The target is an SCP2 domain-containing protein from Pontibacillus, possibly one domain of a longer chain. The site combines a largely hydrophobic helical surface with neighbouring loops, and the binder is an antibody Fv. All binding effects here are plausible guesses drawn from predicted structures, and neither structures nor outcomes were measured.

Target sequence: MDVNELYQWKDRIEKRKDLEHMLAEKHIVIYFHDEQDRVGVIVDGEVIKILEHEQQQPNVTIHAQFPVLQNIWNGKKRLLALPEQTLQAKGPFRELLFVEALFHLAS

Starting antibody: VH: EVQLVESGGGLVQPDGSLRLSCAVSGYTKKLDNLNNWIRQAPGKGLEWVASVFLAIITRYNPSVKGRITISRDDSKNTFYLQMNSLRAEDTAVYYCARAGFPNPSDNFDVWGQGTLVTVSS VL: DIQLTQSPSSLSASVGDRVTITCRASQSVSNNYGDFNNWYQQKPGKAPKLLIYANSNLASGVPSRFSGSGSGTDFTLTISSLQPEDFATYYCQQENGYLTTFGQGTKVEIK

Co-folded model of the target and the binder:
């Protein structure tokens, strides 16, 4: 899985000082799955880690074809606006809203 | 201590419009609040209507699809419910409620007293 | 999407009785990090009050006679010894997925 745009997102979000209060006590483990592969993202306060080979139990899982994932990571599409046949997101209601905010605000 | 006060309820004719307001007072970190409207028809249960997070992330109950808009004005510490094309089934007490973030114990932990909307038949 | 069905819809009980209320979800509201169901109490003419969050955690100021249990699709609210102030309507809520929903409510009445 080519995760270059995900690393670009990480760089953008880490530069957002105005988001520090939103991130401060937050801990989320997100997994993005395409047809064959997966990549994890840990958001732990202001620290963001991308997990290409590690496995952790996710709070949020997102399943879509790879081009759709790239459009989420680069901010061209809003995660929760896509129909379920295009993107399936699973996780707590409030965590899903938070994840959409992270990828939308860093675009 | 956070307090929520609804206003803007009243009698309205079918197919009419109404805007409800929820004034927020007390200590709040607005960026991490999920602001919500929940309604209760007379003698009926609770129904979630809409939520707004960070002024731009919104969710709606499908039952109100296309007729209701939630919004937030952080400069006034107020969030709103714009209701259009009102129907008899929209008659309810409307509560505003907050869910804090990230603390799980803050899930709809502060409610207003409610405002009654009556849609005459 | 996730529908919650409470049982019973109403019950009559006496002070001191043990009361159980069940909530069944049409899909799981749990994952590896916890359970995403909550319980509320509502008295006539009043706003709901949070009792239990995340399945089993007592909200601040809630008496210890209230407890929550279960996982996945099946959850229970228990009042171990019913008090006069506990006659109210009780709602379960789920917050797992794209929407949040409430059960239809359970009315607890004096016998």
């Amino acid at each position: 899985m080519d995760v270059n745009e995900l690393y670009q997102w990480k760089d953008r979000i880490e530069k957002r000082k105005d988001l520090e209060h939103m991130l401060a006590e937050k801990h989320i483990v997100i997994y993005f799955h395409d047809e064959q592969d997966r990549v994890g993202v840990i958001v732990d306060g202001e620290v963001i880690k991308i997990l290409e080979h590690e496995q952790q139990q996710p709070n949020v899982t997102i399943h879509a074809q790879f081009p759709v994932l790239q459009n989420i990571w680069n901010g061209k599409k809003r995660l929760l606006a896509l129909p379920e046949q295009t993107l399936q997101a699973k996780g707590p209601f409030r965590e899903l809203l938070f994840v959409e905010a992270l990828f939308h605000l860093a675009s | 201590e956070v307090q929520l006060v609804e206003s803007g309820g009243g009698l309205v004719q079918p197919d009419g419009s109404l805007r409800l307001s929820c004034a927020v007072s007390g200590y709040t970190k607005k960026l991490d609040n999920l602001n919500n409207w929940i309604r209760q028809a007379p003698g009926k249960g609770l129904e979630w209507v809409a939520s707004v997070f960070l002024a731009i992330i919104t969710r709606y109950n499908p039952s109100v699809k296309g007729r209701i808009t939630i919004s937030r004005d952080d400069s006034k510490n107020t969030f709103y419910l714009q209701m259009n094309s009102l129907r008899a089934e929209d008659t309810a007490v409307y509560y505003c409620a907050r869910a804090g973030f990230p603390n799980p114990s803050d899930n709809f932990d502060v409610w207003g007293q409610g405002t009654l909307v009556t849609v005459s038949s | 999407d996730i529908q919650l069905t409470q049982s019973p819809s109403s019950l009559s009980a006496s002070v001191g009785d043990r009361v159980t209320i069940t909530c069944r979800a049409s899909q799981s509201v749990s994952n590896n990090y916890g359970d995403f169901n909550n319980w509320y109490q509502q008295k006539p003419g009043k706003a709901p009050k949070l009792l239990i969050y995340a399945n089993s955690n007592l909200a601040s100021g809630v008496p210890s006679r209230f407890s929550g249990s279960g996982s996945g699709t099946d959850f229970t609210l228990t009042i171990s010894s019913l008090q006069p102030e506990d006659f109210a309507t009780y709602y379960c809520q789920q917050e797992n997925g794209y929407l949040t929903t409430f059960g239809q409510g359970t009315k607890v009445e004096i016998k």

Antibody residues are marked HC (heavy chain) or LC (light chain) and numbered sequentially along each chain; unmarked residues are the target's. In the starting model, HC lay against helical residues including Phe93, Arg94, Leu97 and Phe98, while LC reached Gly91 to Arg94 and the loop from Gln57 to Asn59.

The first step was LC Tyr98→Thr in CDR-L3, where tyrosine packed against Leu80, Ala89 and Leu96 and hydrogen-bonded to the Ala89 backbone. The mutation brought a predicted gain and was carried forward. Threonine held only the Leu80 contact, but HC Leu31 now reached His21, HC Pro102 met Lys26, and HC Asp32 formed a salt bridge with Lys26. The smaller side chain may have let the whole antibody settle more favorably.

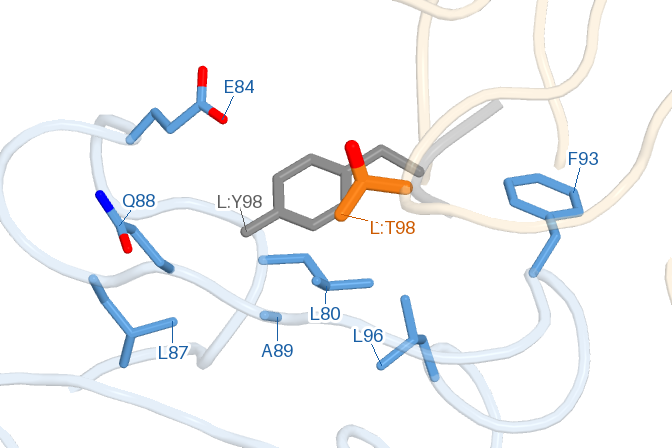
LC Tyr98→Thr near Leu80, Ala89 and Leu96, with the old side chain gray, the new one orange and target residues blue. Throughout, dashed lines are the polar contacts of just the one model drawn; some don't hold up in repeat predictions, and the text doesn't count them.

Next came HC Leu31→Phe in CDR-H1, replacing a leucine that rested on His21. The variant ranked about level with the best design so far and was not kept. Phenylalanine touched Met22 instead, apparently trading one peripheral contact for another of similar worth.

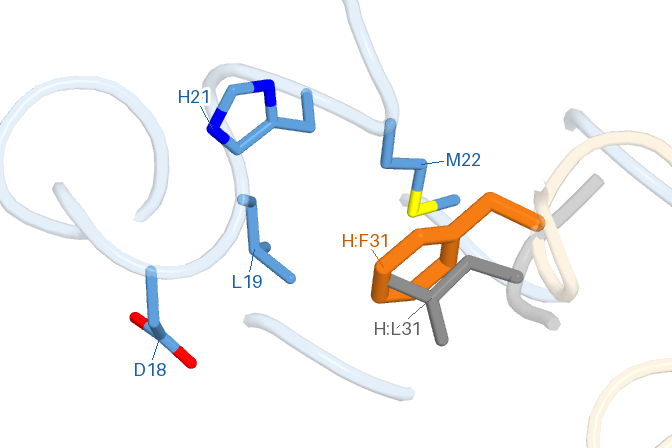
HC Leu31→Phe beside His21 and Met22.

LC Tyr33→Trp altered a CDR-L1 residue that hydrogen-bonded to the Gln57 backbone and lay against Asn59. The ranking was essentially unchanged, so tyrosine stayed. Tryptophan spread over His27, Val29, Pro58 and Asn59 and bonded to the Pro58 backbone. However, the HC Asp32 salt bridge and a hydrogen bond from HC Asn103 to Arg94 disappeared, perhaps cancelling the benefit.

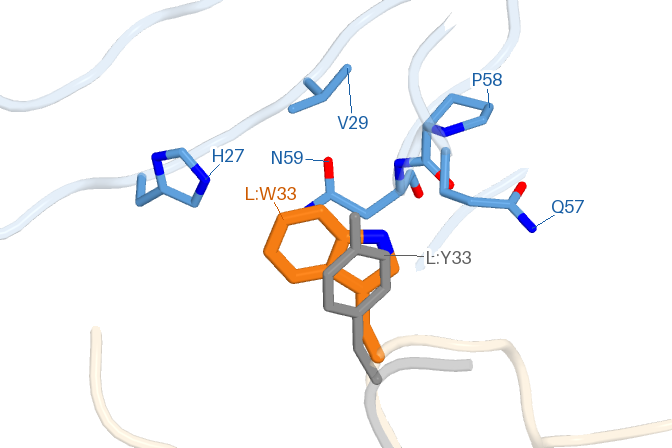
LC Tyr33→Trp among His27, Val29, Gln57, Pro58 and Asn59.

HC Asn103→Gly removed the side chain of the CDR-H3 residue making that backbone hydrogen bond to Arg94. It scored below the best design so far. Glycine made no lasting contact, and the design also lost the HC Asp32 salt bridge and the packing of HC Leu31 on His21 and HC Asn107 on Arg94. Glycine's extra flexibility probably loosened the loop.

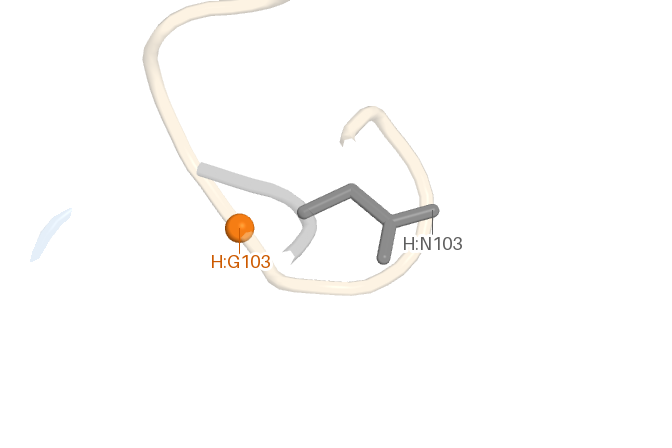
Close-up of HC Asn103→Gly.

In CDR-H2, HC Ser51→Asp changed a residue that only grazed Phe93. The predicted loss was large, and the antibody could no longer be placed with confidence. A likely cause is the cost of burying a carboxylate, stripped of water, beside a hydrophobic surface.

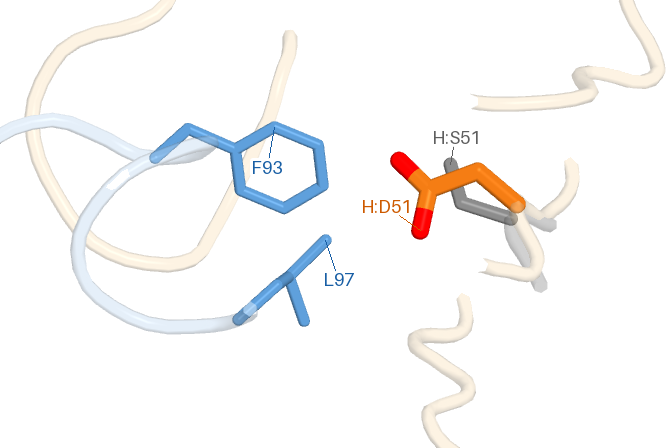
HC Ser51→Asp near Phe93 and Leu97, overlaid on the earlier design's pose.

HC Ile57→Tyr, in the same loop, replaced a side chain nestled against Leu97, Glu100, Ala101 and His104. This variant ranked far worse and had no reliable binding pose. Compact isoleucine seems to fit the helix surface where a long aromatic side chain cannot.

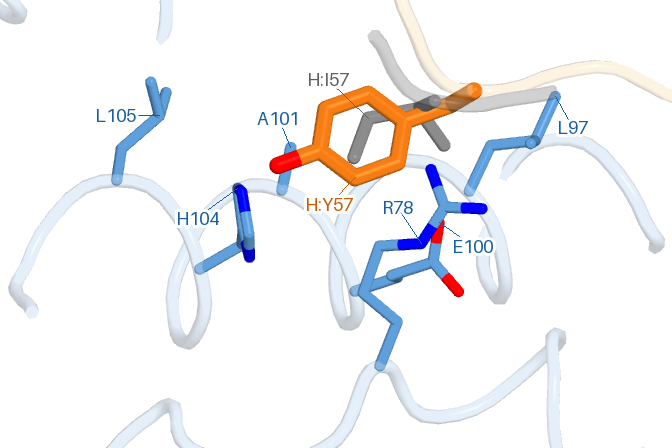
HC Ile57→Tyr against Leu97, Glu100, Ala101 and His104.

HC Leu31→Asp returned to the leucine touching His21. It scored on a par with the best design so far and was set aside. Aspartate kept the His21 contact. With aliphatic, aromatic and acidic residues all faring alike, this position is probably exposed and undemanding.

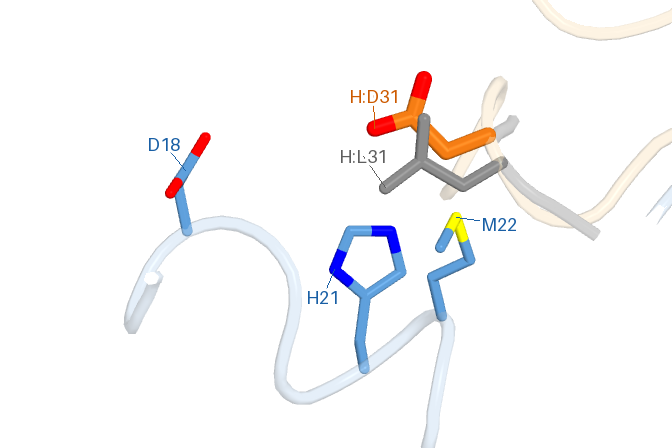
HC Leu31→Asp near Asp18, His21 and Met22.

HC Phe53→Gly took away a CDR-H2 ring that packed on Phe98 and Ala101. A large predicted loss followed, with the pose left uncertain. The ring presumably covers this hydrophobic patch, whereas glycine would leave a gap and a more mobile loop.

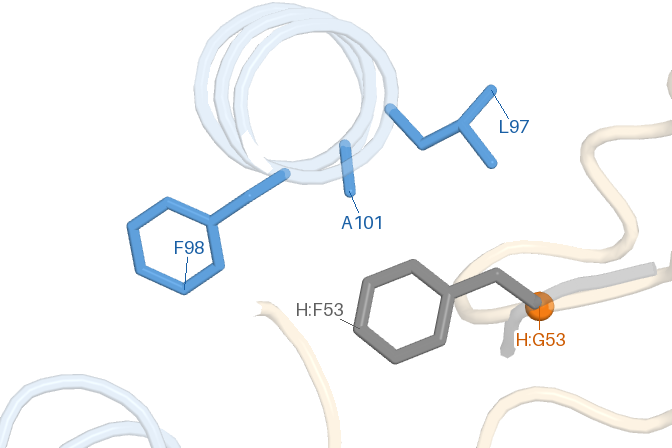
HC Phe53→Gly beside Leu97, Phe98 and Ala101.

HC Leu34→Trp enlarged a CDR-H1 residue in contact with Phe93, Arg94 and Leu97. It scored far below the best design so far. Tryptophan touched the same residues, and LC Gly97 gained a backbone hydrogen bond with Phe93, but the HC Asp32 salt bridge and HC Asn107's packing on Arg94 were lost. The bulky ring may have displaced its neighbours.

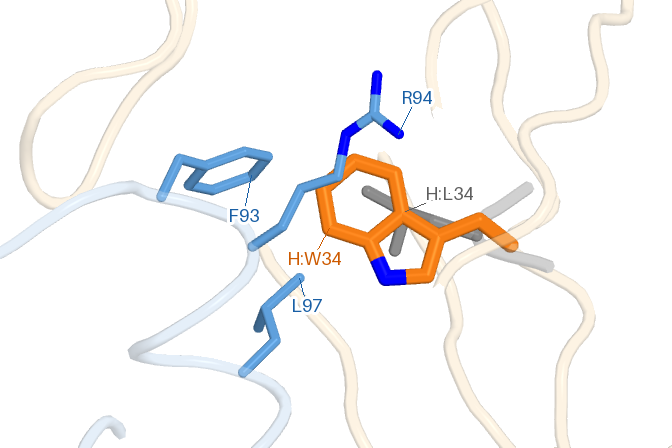
HC Leu34→Trp facing Phe93, Arg94 and Leu97.

LC Asn32→Tyr changed a CDR-L1 residue lying against Gln57. The prediction hardly moved, and asparagine was retained. Tyrosine also lay against Gln57, suggesting that this edge has room for a ring but offers it nothing extra.

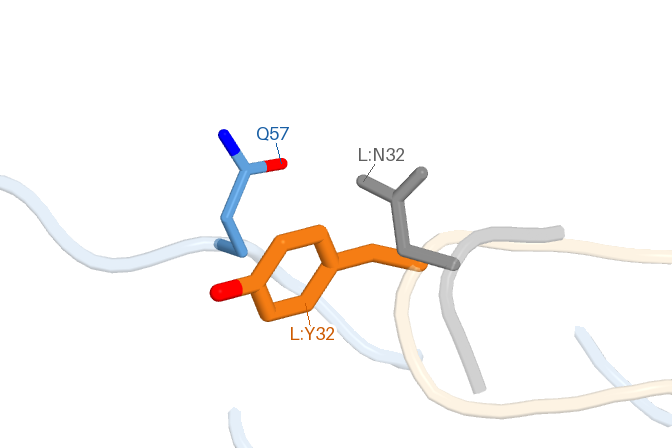
LC Asn32→Tyr next to Gln57.

LC Glu95→Thr replaced a CDR-L3 glutamate that formed a salt bridge with Arg94 and a backbone-to-backbone hydrogen bond with Phe93. The variant ranked better and, now carrying both LC threonines, became the best design so far. The bond to Phe93 survived, while the salt bridge went. Arg94 gained backbone hydrogen bonds from HC Asp32 and HC Ala99 and packed against HC Phe53, though it left HC Phe101. HC Leu34 also lost Leu97, and HC Phe53 lost Ala101. Releasing the arginine may have let it find a better arrangement within HC.

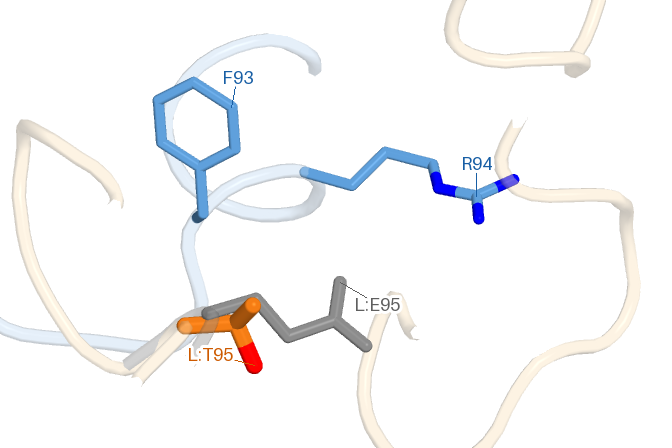
LC Glu95→Thr beside Phe93 and Arg94.

HC Ser105→Leu altered a CDR-H3 residue with no persistent target contact. It ranked far worse, and no dependable pose emerged. The contacts do not explain this, although serine may help shape the loop.

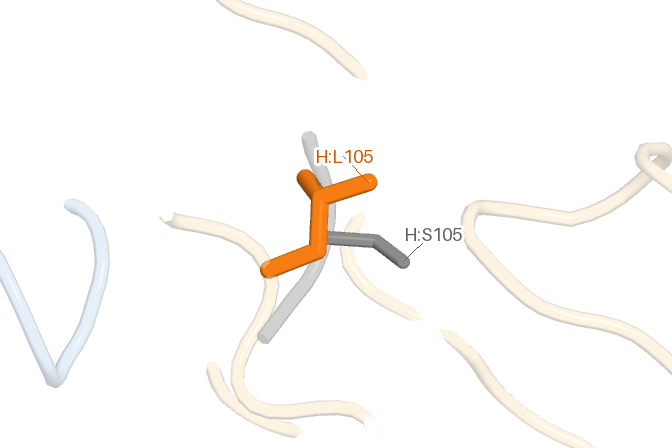
Close-up of HC Ser105→Leu.

HC Ala99→Trp, at the base of CDR-H3, replaced the alanine whose backbone bonded to Arg94. The result was a predicted loss. Tryptophan packed on Phe93 and Arg94, HC Asp106 gained packing and a hydrogen bond at Phe93, and LC Asp1 bonded to Glu84. Meanwhile HC Asp32 lost its links to Lys26 and Arg94, and HC Leu34 left Phe93. The ring apparently made its contacts by disrupting a better arrangement.

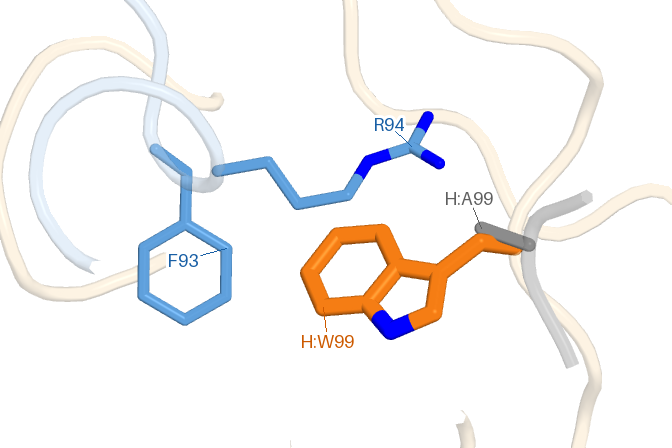
HC Ala99→Trp near Phe93 and Arg94.

LC Thr95→Pro changed the residue whose backbone paired with that of Phe93. It scored far below the best design so far and yielded no trustworthy pose. Proline lacks an amide hydrogen and restricts the backbone, so it probably broke a pairing that both glutamate and threonine supported.

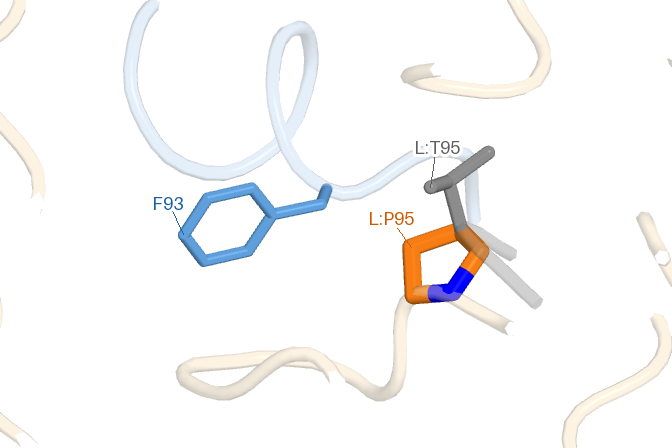
LC Thr95→Pro next to Phe93.

Next door, LC Asn96→Lys replaced a residue in only light contact with Gly91, Pro92 and Phe93. The predicted loss was large, and the antibody's placement became uncertain. Such faint contacts explain little, but a long, charged side chain might disturb CDR-L3 where it runs along the target's backbone.

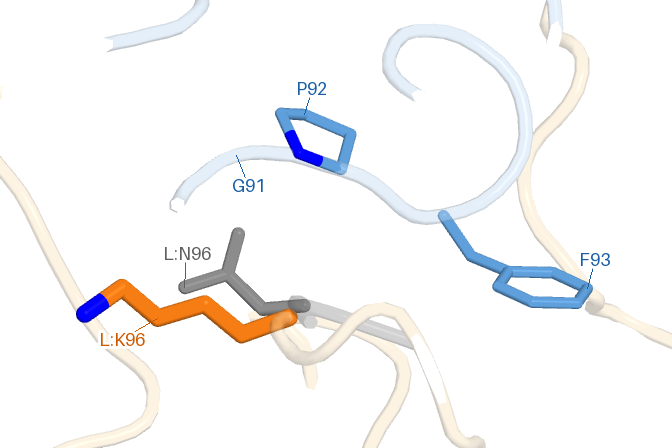
LC Asn96→Lys near Gly91, Pro92 and Phe93, overlaid on the earlier design's pose.

HC Leu34→Phe revisited a leucine that by now packed only on Phe93. The variant ranked far worse. Phenylalanine reached Arg94 and Leu97 as well, yet HC Asp32 lost both its salt bridge to Lys26 and its hydrogen bond to Arg94. As with tryptophan, a rigid ring seemed to unsettle CDR-H1.

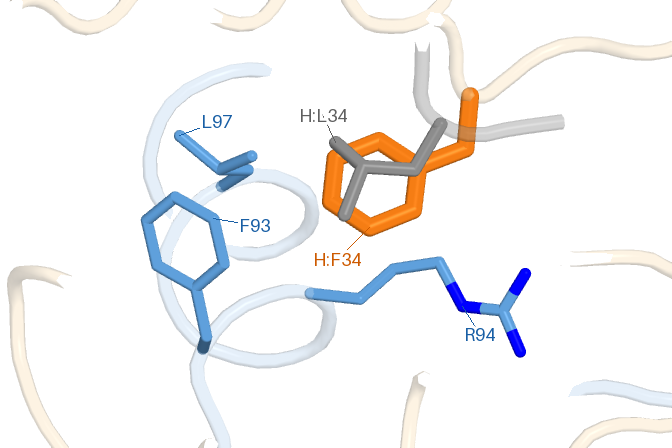
HC Leu34→Phe facing Phe93, Arg94 and Leu97.

HC Leu34→His put a smaller, more polar ring in place of the same leucine on Phe93. It scored below the best design so far, though less severely. Histidine packed on Phe93 and Leu97, and LC Tyr33 gained Pro58. The HC Asp32 salt bridge went again, as did the packing of HC Ser51 on Phe93 and HC Phe101 on Lys26. Every ring tried here ranked worse, which suggests that the space suits leucine's branched shape.

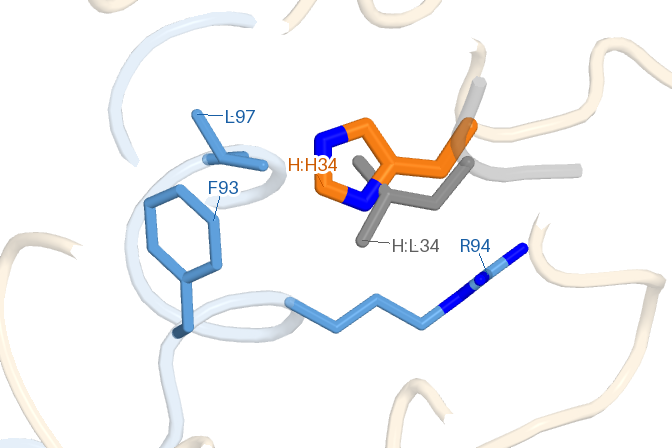
HC Leu34→His facing Phe93, Arg94 and Leu97.

The best design overall carried LC Tyr98→Thr and LC Glu95→Thr. It ranked far better than the start, with a confidently predicted interface.

Final antibody: VH: EVQLVESGGGLVQPDGSLRLSCAVSGYTKKLDNLNNWIRQAPGKGLEWVASVFLAIITRYNPSVKGRITISRDDSKNTFYLQMNSLRAEDTAVYYCARAGFPNPSDNFDVWGQGTLVTVSS VL: DIQLTQSPSSLSASVGDRVTITCRASQSVSNNYGDFNNWYQQKPGKAPKLLIYANSNLASGVPSRFSGSGSGTDFTLTISSLQPEDFATYYCQQTNGTLTTFGQGTKVEIK

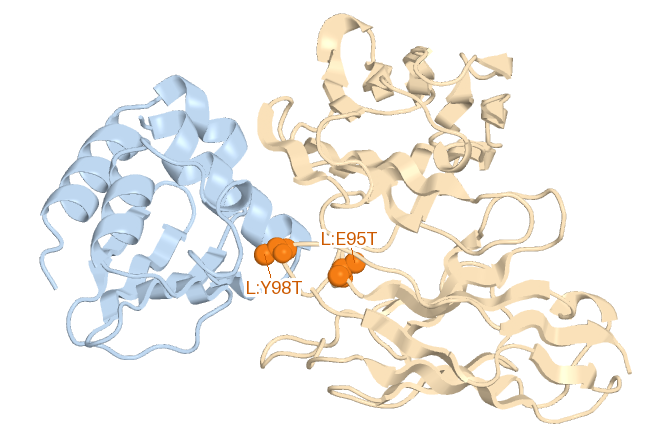
The final complex, with the target pale blue, the antibody pale orange and the side chains that differ from the start as orange spheres.

Against this target, the predictions favor a close fit around Phe93, Arg94 and the adjoining helix. In the final model, Phe93 was enclosed by HC Leu34, HC Trp48, HC Ser51, HC Arg59 and LC Thr100, with leucine preferred at HC 34 and a small, neutral residue at HC 51. The surface around Leu97, Phe98 and Ala101 appeared to want an aromatic ring at HC 53 and a compact hydrophobic side chain at HC 57. Arg94 was held by backbone hydrogen bonds involving HC Asp32, HC Ala99 and HC Gly100 and by a salt bridge with HC Asp106, while HC Asp32 also paired with Lys26.

In CDR-L3, the predictions favor threonine at LC 95, with backbone bonds from LC 95 to Phe93 and LC Gly97 to Gly91 intact. They also favor threonine at LC 98, which in the final model touched Leu80, Ala89 and Leu96. HC 31, LC 32 and LC 33 tolerated the changes tried without predicted benefit.

The predictions argue against rings at HC 34, HC 57 and HC 99, aspartate at HC 51, glycine at HC 53 or HC 103, and proline at LC 95. HC Ser105 and LC Asn96 also seem best preserved, despite touching the target little or not at all.